Interface mutations in a minibinder against a Methylorubrum extorquens enzyme

An arginine stood out on the target surface beneath the starting design, where it met both acidic and aromatic side chains of the binder. The target was the putative (5-formylfuran-3-yl)methyl phosphate synthase of Methylorubrum extorquens, and the binder was a helical miniprotein of 102 residues. All structures were predicted, and all outcomes were computed from their interfaces rather than measured.

Target sequence: MSDIVSISSARPRLLVSVRGPDEALTALRAGADLIDAKDPERGALGALPPETVRAIVAGVGGRAVTSAVAGDGTGREIAAAIATIAATGVDFIKIAVGGADDAALAEAAAQAPGRVIGVLFAEDDVAEDGPARLAAAGFVGAMIDTRGKSGTTLTSLMAAPQLAAFVAGCRTHGLMSGLAGSLGLGDIPVLARLDPDYLGFRGGLCRASDRRQALDGARVAQAVEAMRAGPRADAA

Starting design: SDEEVQYLIELINELMDEAQDLVERAEKLIRSGNPEEAKELAKEATKLIELIRFLIQFADGLAEKGDPELAEKLQEYIDRATEILTELQDALSKLKEILEKQ

Folding the sequences together gives this model.
Amino acid sequence: MSDIVSISSARPRLLVSVRGPDEALTALRAGADLIDAKDPERGALGALPPETVRAIVAGVGGRAVTSAVAGDGTGREIAAAIATIAATGVDFIKIAVGGADDAALAEAAAQAPGRVIGVLFAEDDVAEDGPARLAAAGFVGAMIDTRGKSGTTLTSLMAAPQLAAFVAGCRTHGLMSGLAGSLGLGDIPVLARLDPDYLGFRGGLCRASDRRQALDGARVAQAVEAMRAGPRADAA
Amino acid sequence: SDEEVQYLIELINELMDEAQDLVERAEKLIRSGNPEEAKELAKEATKLIELIRFLIQFADGLAEKGDPELAEKLQEYIDRATEILTELQDALSKLKEILEKQ
Repeated sequence: MSDIVSISSARPRLLVSVRGPDEALTALRAGADLIDAKDPERGALGALPPETVRAIVAGVGGRAVTSAVAGDGTGREIAAAIATIAATGVDFIKIAVGGADDAALAEAAAQAPGRVIGVLFAEDDVAEDGPARLAAAGFVGAMIDTRGKSGTTLTSLMAAPQLAAFVAGCRTHGLMSGLAGSLGLGDIPVLARLDPDYLGFRGGLCRASDRRQALDGARVAQAVEAMRAGPRADAA
Repeated sequence: SDEEVQYLIELINELMDEAQDLVERAEKLIRSGNPEEAKELAKEATKLIELIRFLIQFADGLAEKGDPELAEKLQEYIDRATEILTELQDALSKLKEILEKQ
């Protein structure tokens, strides 16, 4: 039996945010590892209609891992949103977790046990104990993203030691870790040094590097190639 | 591992080469004053500054935790990258001056 660490462990997976089934197929065919359903017109964490999410899930057909945004609401609002998105059949559900106390986090995670990913925004001063709190609440993963739409990027907002501590915290507490935030192709070799489980993209892989434009399959393929480059590119 | 350190060094060198090329292109463009080209080059400079700064921070952390031989080797590259970063920041400032005259 092969050592799982030696086969798959060193390079991040590519998450691509898509707005519909056509873009999902574009990303899938280009080699994306995670297909994330997200509305680029509704802020940093905009939810798509459930019927659109279902169409994405059906189009992917189990050939890749899927996720969808439920939103950034609180209390009963977010609980209902999680349940609605969970019914679409996506593998993972993403919610914003800033400002929630531990009881609210646990209540949200319980709506879809083992399937909820907490999104922390770089602009909100990511707490050092964020991964520990999310793991204790029952989240399956945590990621950092940015609210900015004006070109403010993850690396402009957080220093390397901060991001390294976040990824290490996720690993320590058994969480899947993700890094996103206006990333482009050049970010891949740099952020991969931190060994996150995935790097998340949309705008940098769209035409004109504009998140509101169509996803560009050639740019997705370039990102896949960049993910495979480096000291462990030939280990598979 | 030695392979990861070597890859980091190669990545730093690649970004420094891109930075030197960008500074040269900026100097020519500053003399010509073309605002559309200045806008695109300023975007490239901004991104490259972010990436080099990030790698300096990462290498600094490795040097701090590594043995003295590793720390000395990485410091050489950190120092060179810091010098290039300063040149990039200066170039970006001058490109922004061209854009402000619009």

Each mutant was built on, and compared with, the best design up to that point, termed the baseline.

(1) Leu11Ile altered a leucine in binder helix 1 that rested against target Pro189 and Val190. Predicted affinity fell sharply, and the mutation was dropped. The mutant could not be placed reliably on the target. Isoleucine matches leucine in size but branches nearer the backbone, so it may have fitted this patch, or the helix itself, less well.

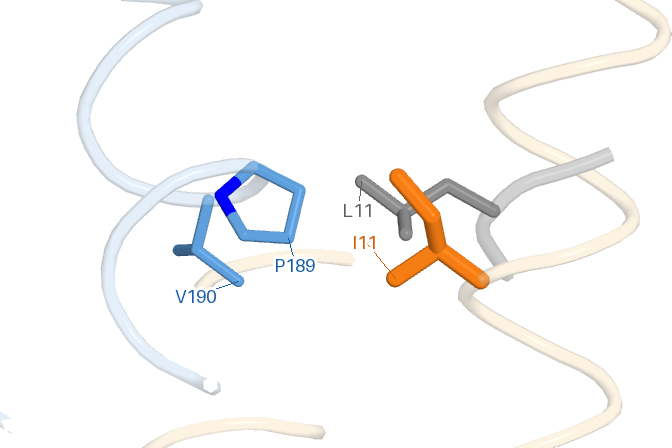
Leu11Ile beside target Pro189 and Val190, with the old side chain in gray, the new one in orange and target residues in blue. Throughout, dashed lines are the polar contacts of just the one model drawn; the text goes by what most predictions agree on, which may be fewer bonds.

(2) Tyr7Leu and Phe58Glu were made together. Tyr7 in helix 1 had lain against target Arg193, Gly230 and Pro231, and Phe58 in helix 2 against target Arg193 and Leu194. Their effect was to weaken modelled binding greatly, and neither was kept. No dependable binding arrangement emerged. Removing both aromatic rings around Arg193 probably cost buried surface, although the two contributions could not be separated.

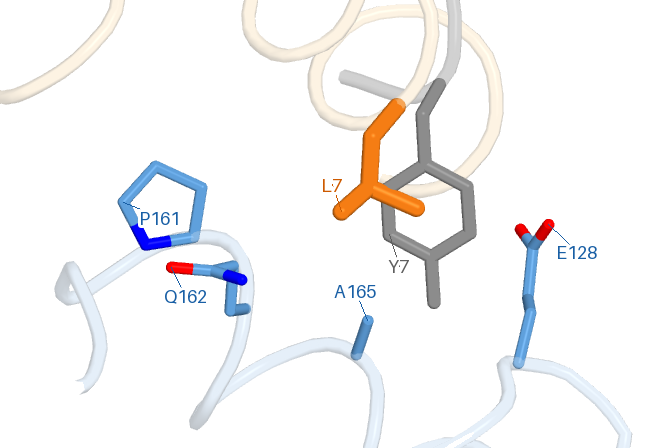
Tyr7Leu, with the old binder overlaid on the new pose, near target Glu128, Pro161, Gln162 and Ala165.

(3) Glu50Arg reversed the charge of a helix 2 residue that hydrogen-bonded to target Thr153 and Thr155 and touched Ser156. Compared with the baseline, the mutant was predicted to have far lower affinity, so Glu50 stayed. Its position on the target was uncertain. Arginine is longer and donates hydrogen bonds where glutamate accepts them, which may have made it a poor substitute.

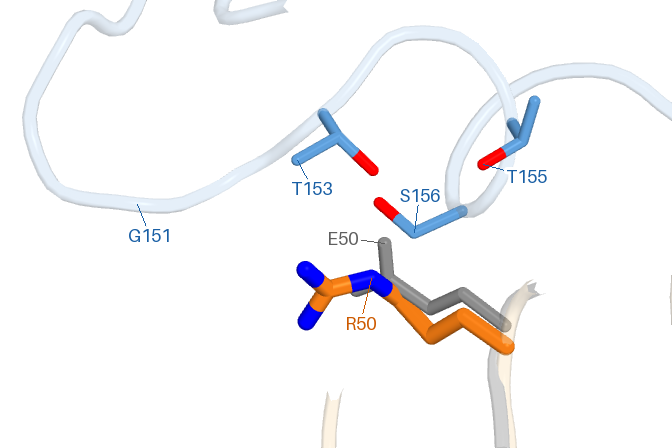
Glu50Arg with target Gly151, Thr153, Thr155 and Ser156.

(4) Glu4Asp was combined with Phe58Tyr. Glu4 in helix 1 had formed salt bridges with target Arg193 and Arg232 and contacted Pro231, while Phe58 lay on target Arg193 and Leu194. The substitutions slightly enhanced computed affinity, and both entered the baseline. Asp4 only grazed Arg193, whereas Tyr58 retained the ring's packing and added a hydrogen bond to the Arg193 backbone. That bond may have offset the lost salt bridges, but neither mutation was tested alone.

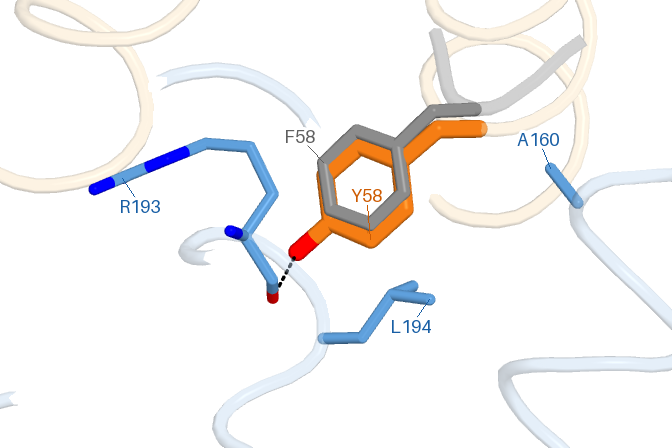
Phe58Tyr with target Ala160, Arg193 and Leu194.

(5) Leu11Met placed an unbranched side chain at the helix 1 position facing target Pro189 and Val190. With it applied, binding was expected to be much reduced, and leucine was retained. The model gave no trustworthy placement. Taken with Leu11Ile, this suggested that the position depended on the shape of leucine as well as its hydrophobicity.

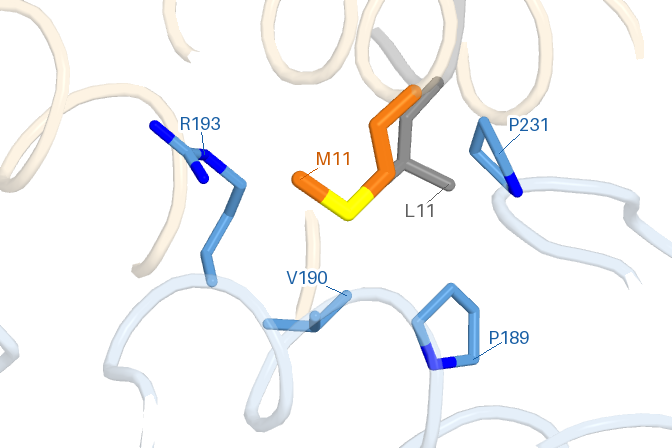
Leu11Met with target Pro189, Val190, Arg193 and Pro231.

(6) Asp4Phe replaced the helix 1 aspartate that lightly brushed target Arg193. Predicted affinity for this mutant dropped steeply, and Asp4 remained. No interface could be assigned with confidence. The loss of so slight a contact hardly explained the result, though a bulky, uncharged ring may have suited the nearby arginines less than either acid did.

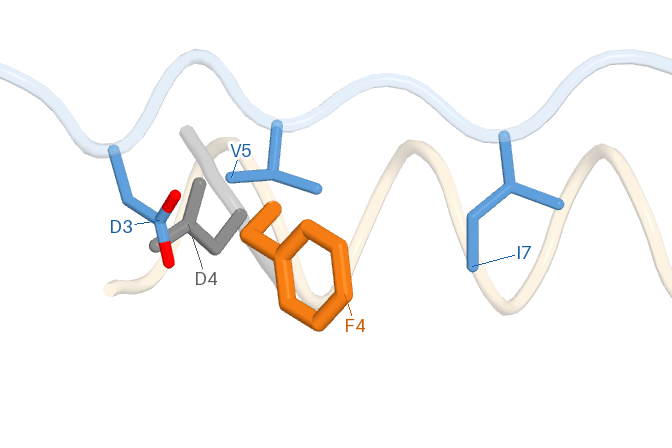
Asp4Phe, with the old binder overlaid on the new pose, near target Asp3, Val5 and Ile7.

(7) Lys47His changed a helix 2 lysine that formed a salt bridge with target Asp187. The mutation left modelled binding about as it was and was not adopted. His47 hydrogen-bonded to Asp187 and leaned on target Thr153, plausibly an even trade for the salt bridge. Elsewhere, binder Asp4 and Leu62 gained contacts with target Ile7 and Val5, respectively, while binder Glu3 approached the like charge of target Asp234.

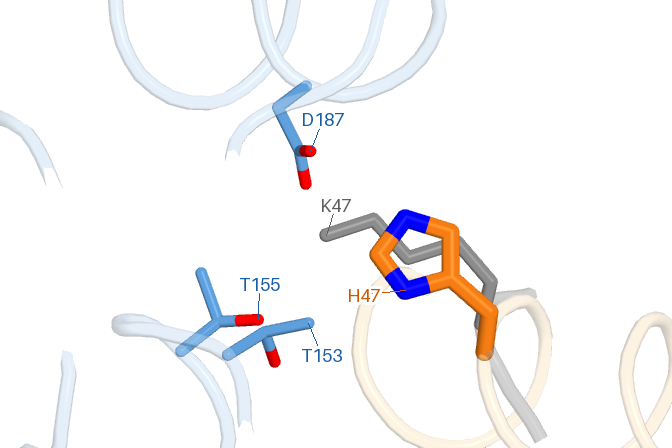
Lys47His with target Thr153, Thr155 and Asp187.

(8) Leu55Met exchanged a helix 2 leucine that sat against target Val190. Relative to the baseline, it was predicted to reduce affinity severely, and it was discarded. The binder found no well-defined position. Flexible methionine may have given up the fit of leucine without supplying another anchor.

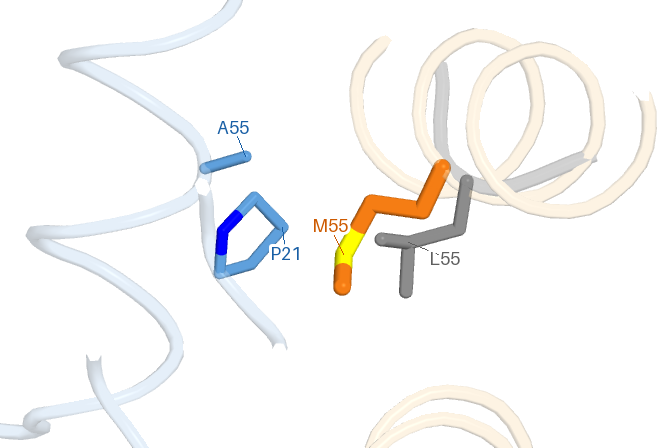
Leu55Met, with the old binder overlaid on the new pose, near target Pro21 and Ala55.

(9) Lys47Arg kept the positive charge at the helix 2 position paired with target Asp187. The substitution enhanced predicted affinity and was carried forward. Arg47, however, lacked the salt bridge and made only marginal contact with target Gly186, so the contacts did not account for the gain.

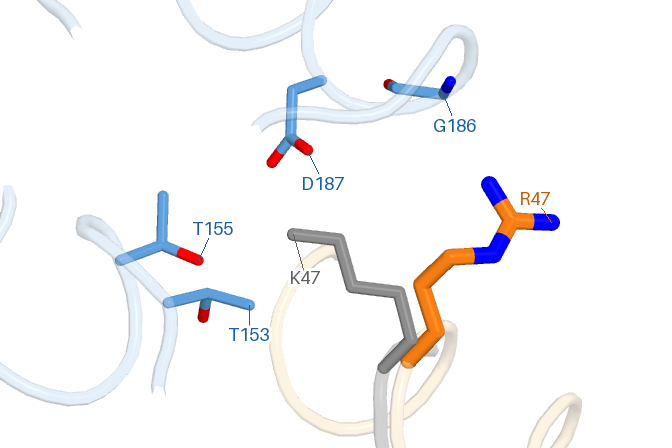
Lys47Arg with target Thr153, Thr155, Gly186 and Asp187.

(10) Glu50Asn and Gln57Ala were introduced together in helix 2. Glu50 had hydrogen-bonded to target Thr153 and touched Ser156, and Gln57 had contacted target Ala159 and hydrogen-bonded to the Ala160 backbone. With both applied, binding was expected to be weaker, and the baseline stood. The binder adopted another pose, in which Asn50 hydrogen-bonded to the backbones of target Val5, Gly62 and Arg63 and touched Ile7, while Ala57 scarcely reached target Arg11 and Arg13. The new contacts apparently did not repay those lost, but neither mutation could be singled out.

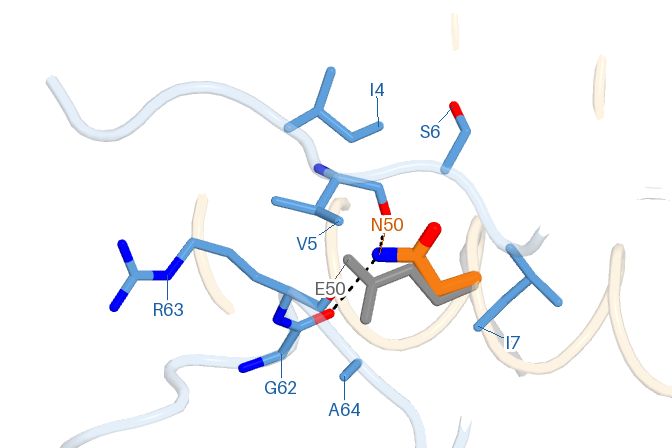
Glu50Asn, with the old binder overlaid on the new pose, near target Ile4 to Ile7 and Gly62 to Ala64.

(11) Leu55Tyr and Gln57Tyr added two aromatic rings to helix 2. Leu55 had contacted target Val190, and Gln57 had engaged target Ala159 and the Ala160 backbone. Predicted affinity rose sharply, and this mutant became the baseline. The binder now occupied a different surface. Tyr55 lay against target Gly114 and hydrogen-bonded to its backbone, while Tyr57 rested on target Gly174 and hydrogen-bonded to the Arg171 backbone. Glycine leaves the main chain accessible, which may have suited the flat ring and hydroxyl of tyrosine, although the gain belonged to the pair and the new pose as a whole.

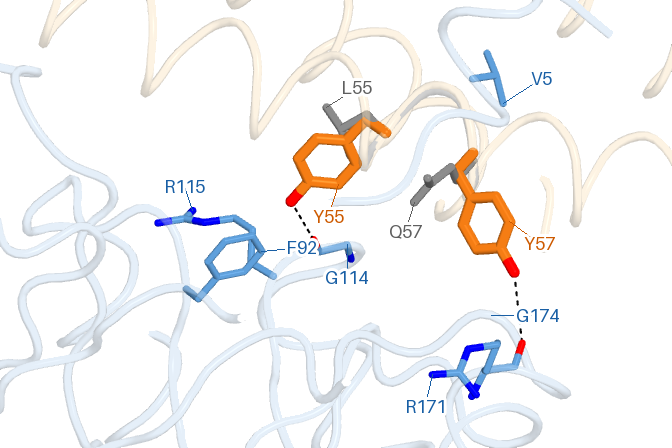
Leu55Tyr and Gln57Tyr, with the old binder overlaid on the new pose, near target Phe92, Gly114, Arg171 and Gly174.

(12) Leu85Ile altered a helix 3 leucine that touched target Ile4. It left computed binding essentially unchanged, and Leu85 was kept. Ile85 had no consistent partner. Binder Tyr7 gained contact with target Arg115, and binder Arg47 and Glu50 gained hydrogen bonds to the target's Ala64 backbone and Ser9, respectively. Binder Leu11 left Arg115, and binder Arg53 moved away from target Arg13. These small changes may have balanced out.

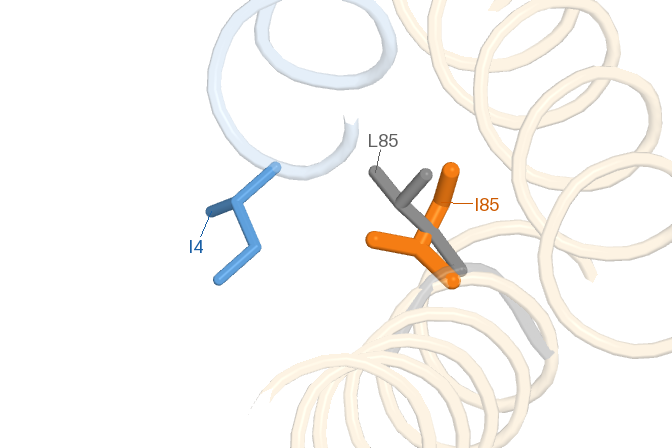
Leu85Ile with target Ile4.

(13) Arg53Ile was paired with Leu85Ile. Arg53 in helix 2 had rested on target Ile7, close to the like charge of Arg13, and Leu85 had touched target Ile4. Against the baseline, the pair was predicted to lower affinity greatly and was set aside. Ile53 contacted target Ile7 and Ser8, Ile85 skimmed Ile7, and the pose shifted. Despite new contacts from binder Arg47 and Phe54, helix 1 lost packing against target Pro113 and Arg115. Target Arg63 also lost its salt bridge to binder Glu40 and came near the positive binder Lys43. Because Leu85Ile alone was neutral, Arg53Ile was the likelier cause.

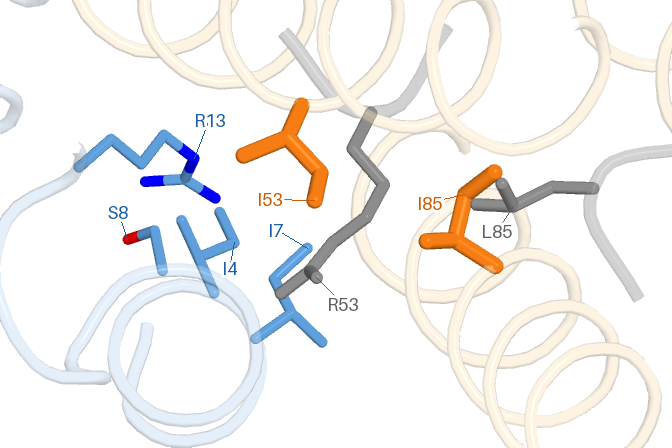
Arg53Ile and Leu85Ile with target Ile4, Ile7, Ser8 and Arg13.

(14) Glu50Asp and Phe54Tyr were combined in helix 2. Glu50 had formed a salt bridge with target Arg13, and Phe54 had lain on target Phe92, Val140 and Met176. The substitutions enhanced predicted affinity, and both were kept. Asp50 preserved the salt bridge and also packed against Arg13, while Tyr54 held Phe92 and Met176 and exchanged Val140 for target Asp197. Binder Tyr55 now reached Phe92, and binder Ile56 reached target Ile4 and Ile7. The helix may have seated more closely, though the share of each mutation was unresolved.

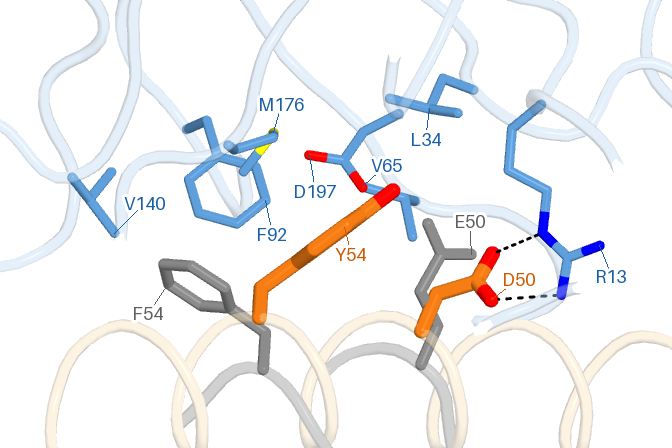
Glu50Asp and Phe54Tyr with target Arg13, Phe92, Val140, Met176 and Asp197.

Mutant 14 was the best design overall, with predicted binding far stronger than that of the start and a confidently modelled interface. It carried Glu4Asp, Lys47Arg, Glu50Asp, Phe54Tyr, Leu55Tyr, Gln57Tyr and Phe58Tyr.

Final design: SDEDVQYLIELINELMDEAQDLVERAEKLIRSGNPEEAKELAKEATRLIDLIRYYIYYADGLAEKGDPELAEKLQEYIDRATEILTELQDALSKLKEILEKQ

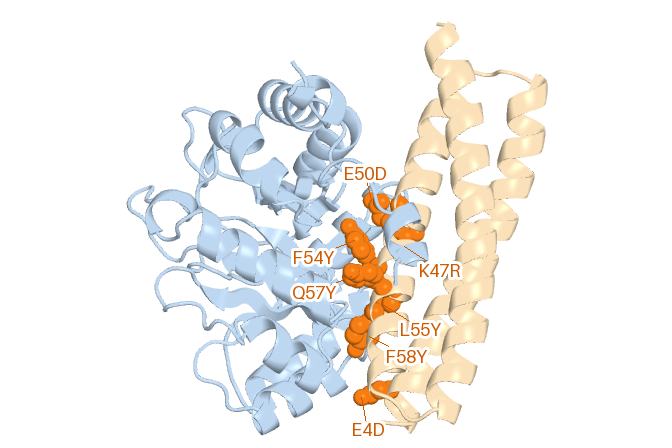
The final complex, with the target in pale blue, the binder in pale orange and side chains that differ from the start as orange spheres.

The predictions favored a binder that laid helix 2 across the target strands bearing Val65, Phe92 and Met176 and their neighboring loops, rather than the starting site around Arg193. Binder Leu51 and Tyr54 covered this hydrophobic patch. Tyrosines at binder positions 55 and 58 combined ring packing with hydrogen bonds to the backbones of target Gly114 and Gly138, respectively. Binder Ile56, Tyr57 and Leu85 supplied nonpolar surface to the target helix carrying Ile4 and Ile7, with Tyr57 having left its earlier partners. Helix 1 contributed only contacts with target Pro113.

Around this core, the favored design offered complementary charges: acids at binder positions 40 and 50 for target Arg63 and Arg13, and arginines at 47 and 53 for target Asp91 and Asp197. In this pose, the predictions argued against isoleucine at 53. In designs built on the earlier pose, they disfavored isoleucine or methionine at 11, methionine at 55, phenylalanine at 4 and arginine at 50, as well as Glu50Asn with Gln57Ala and the joint loss of the rings at 7 and 58.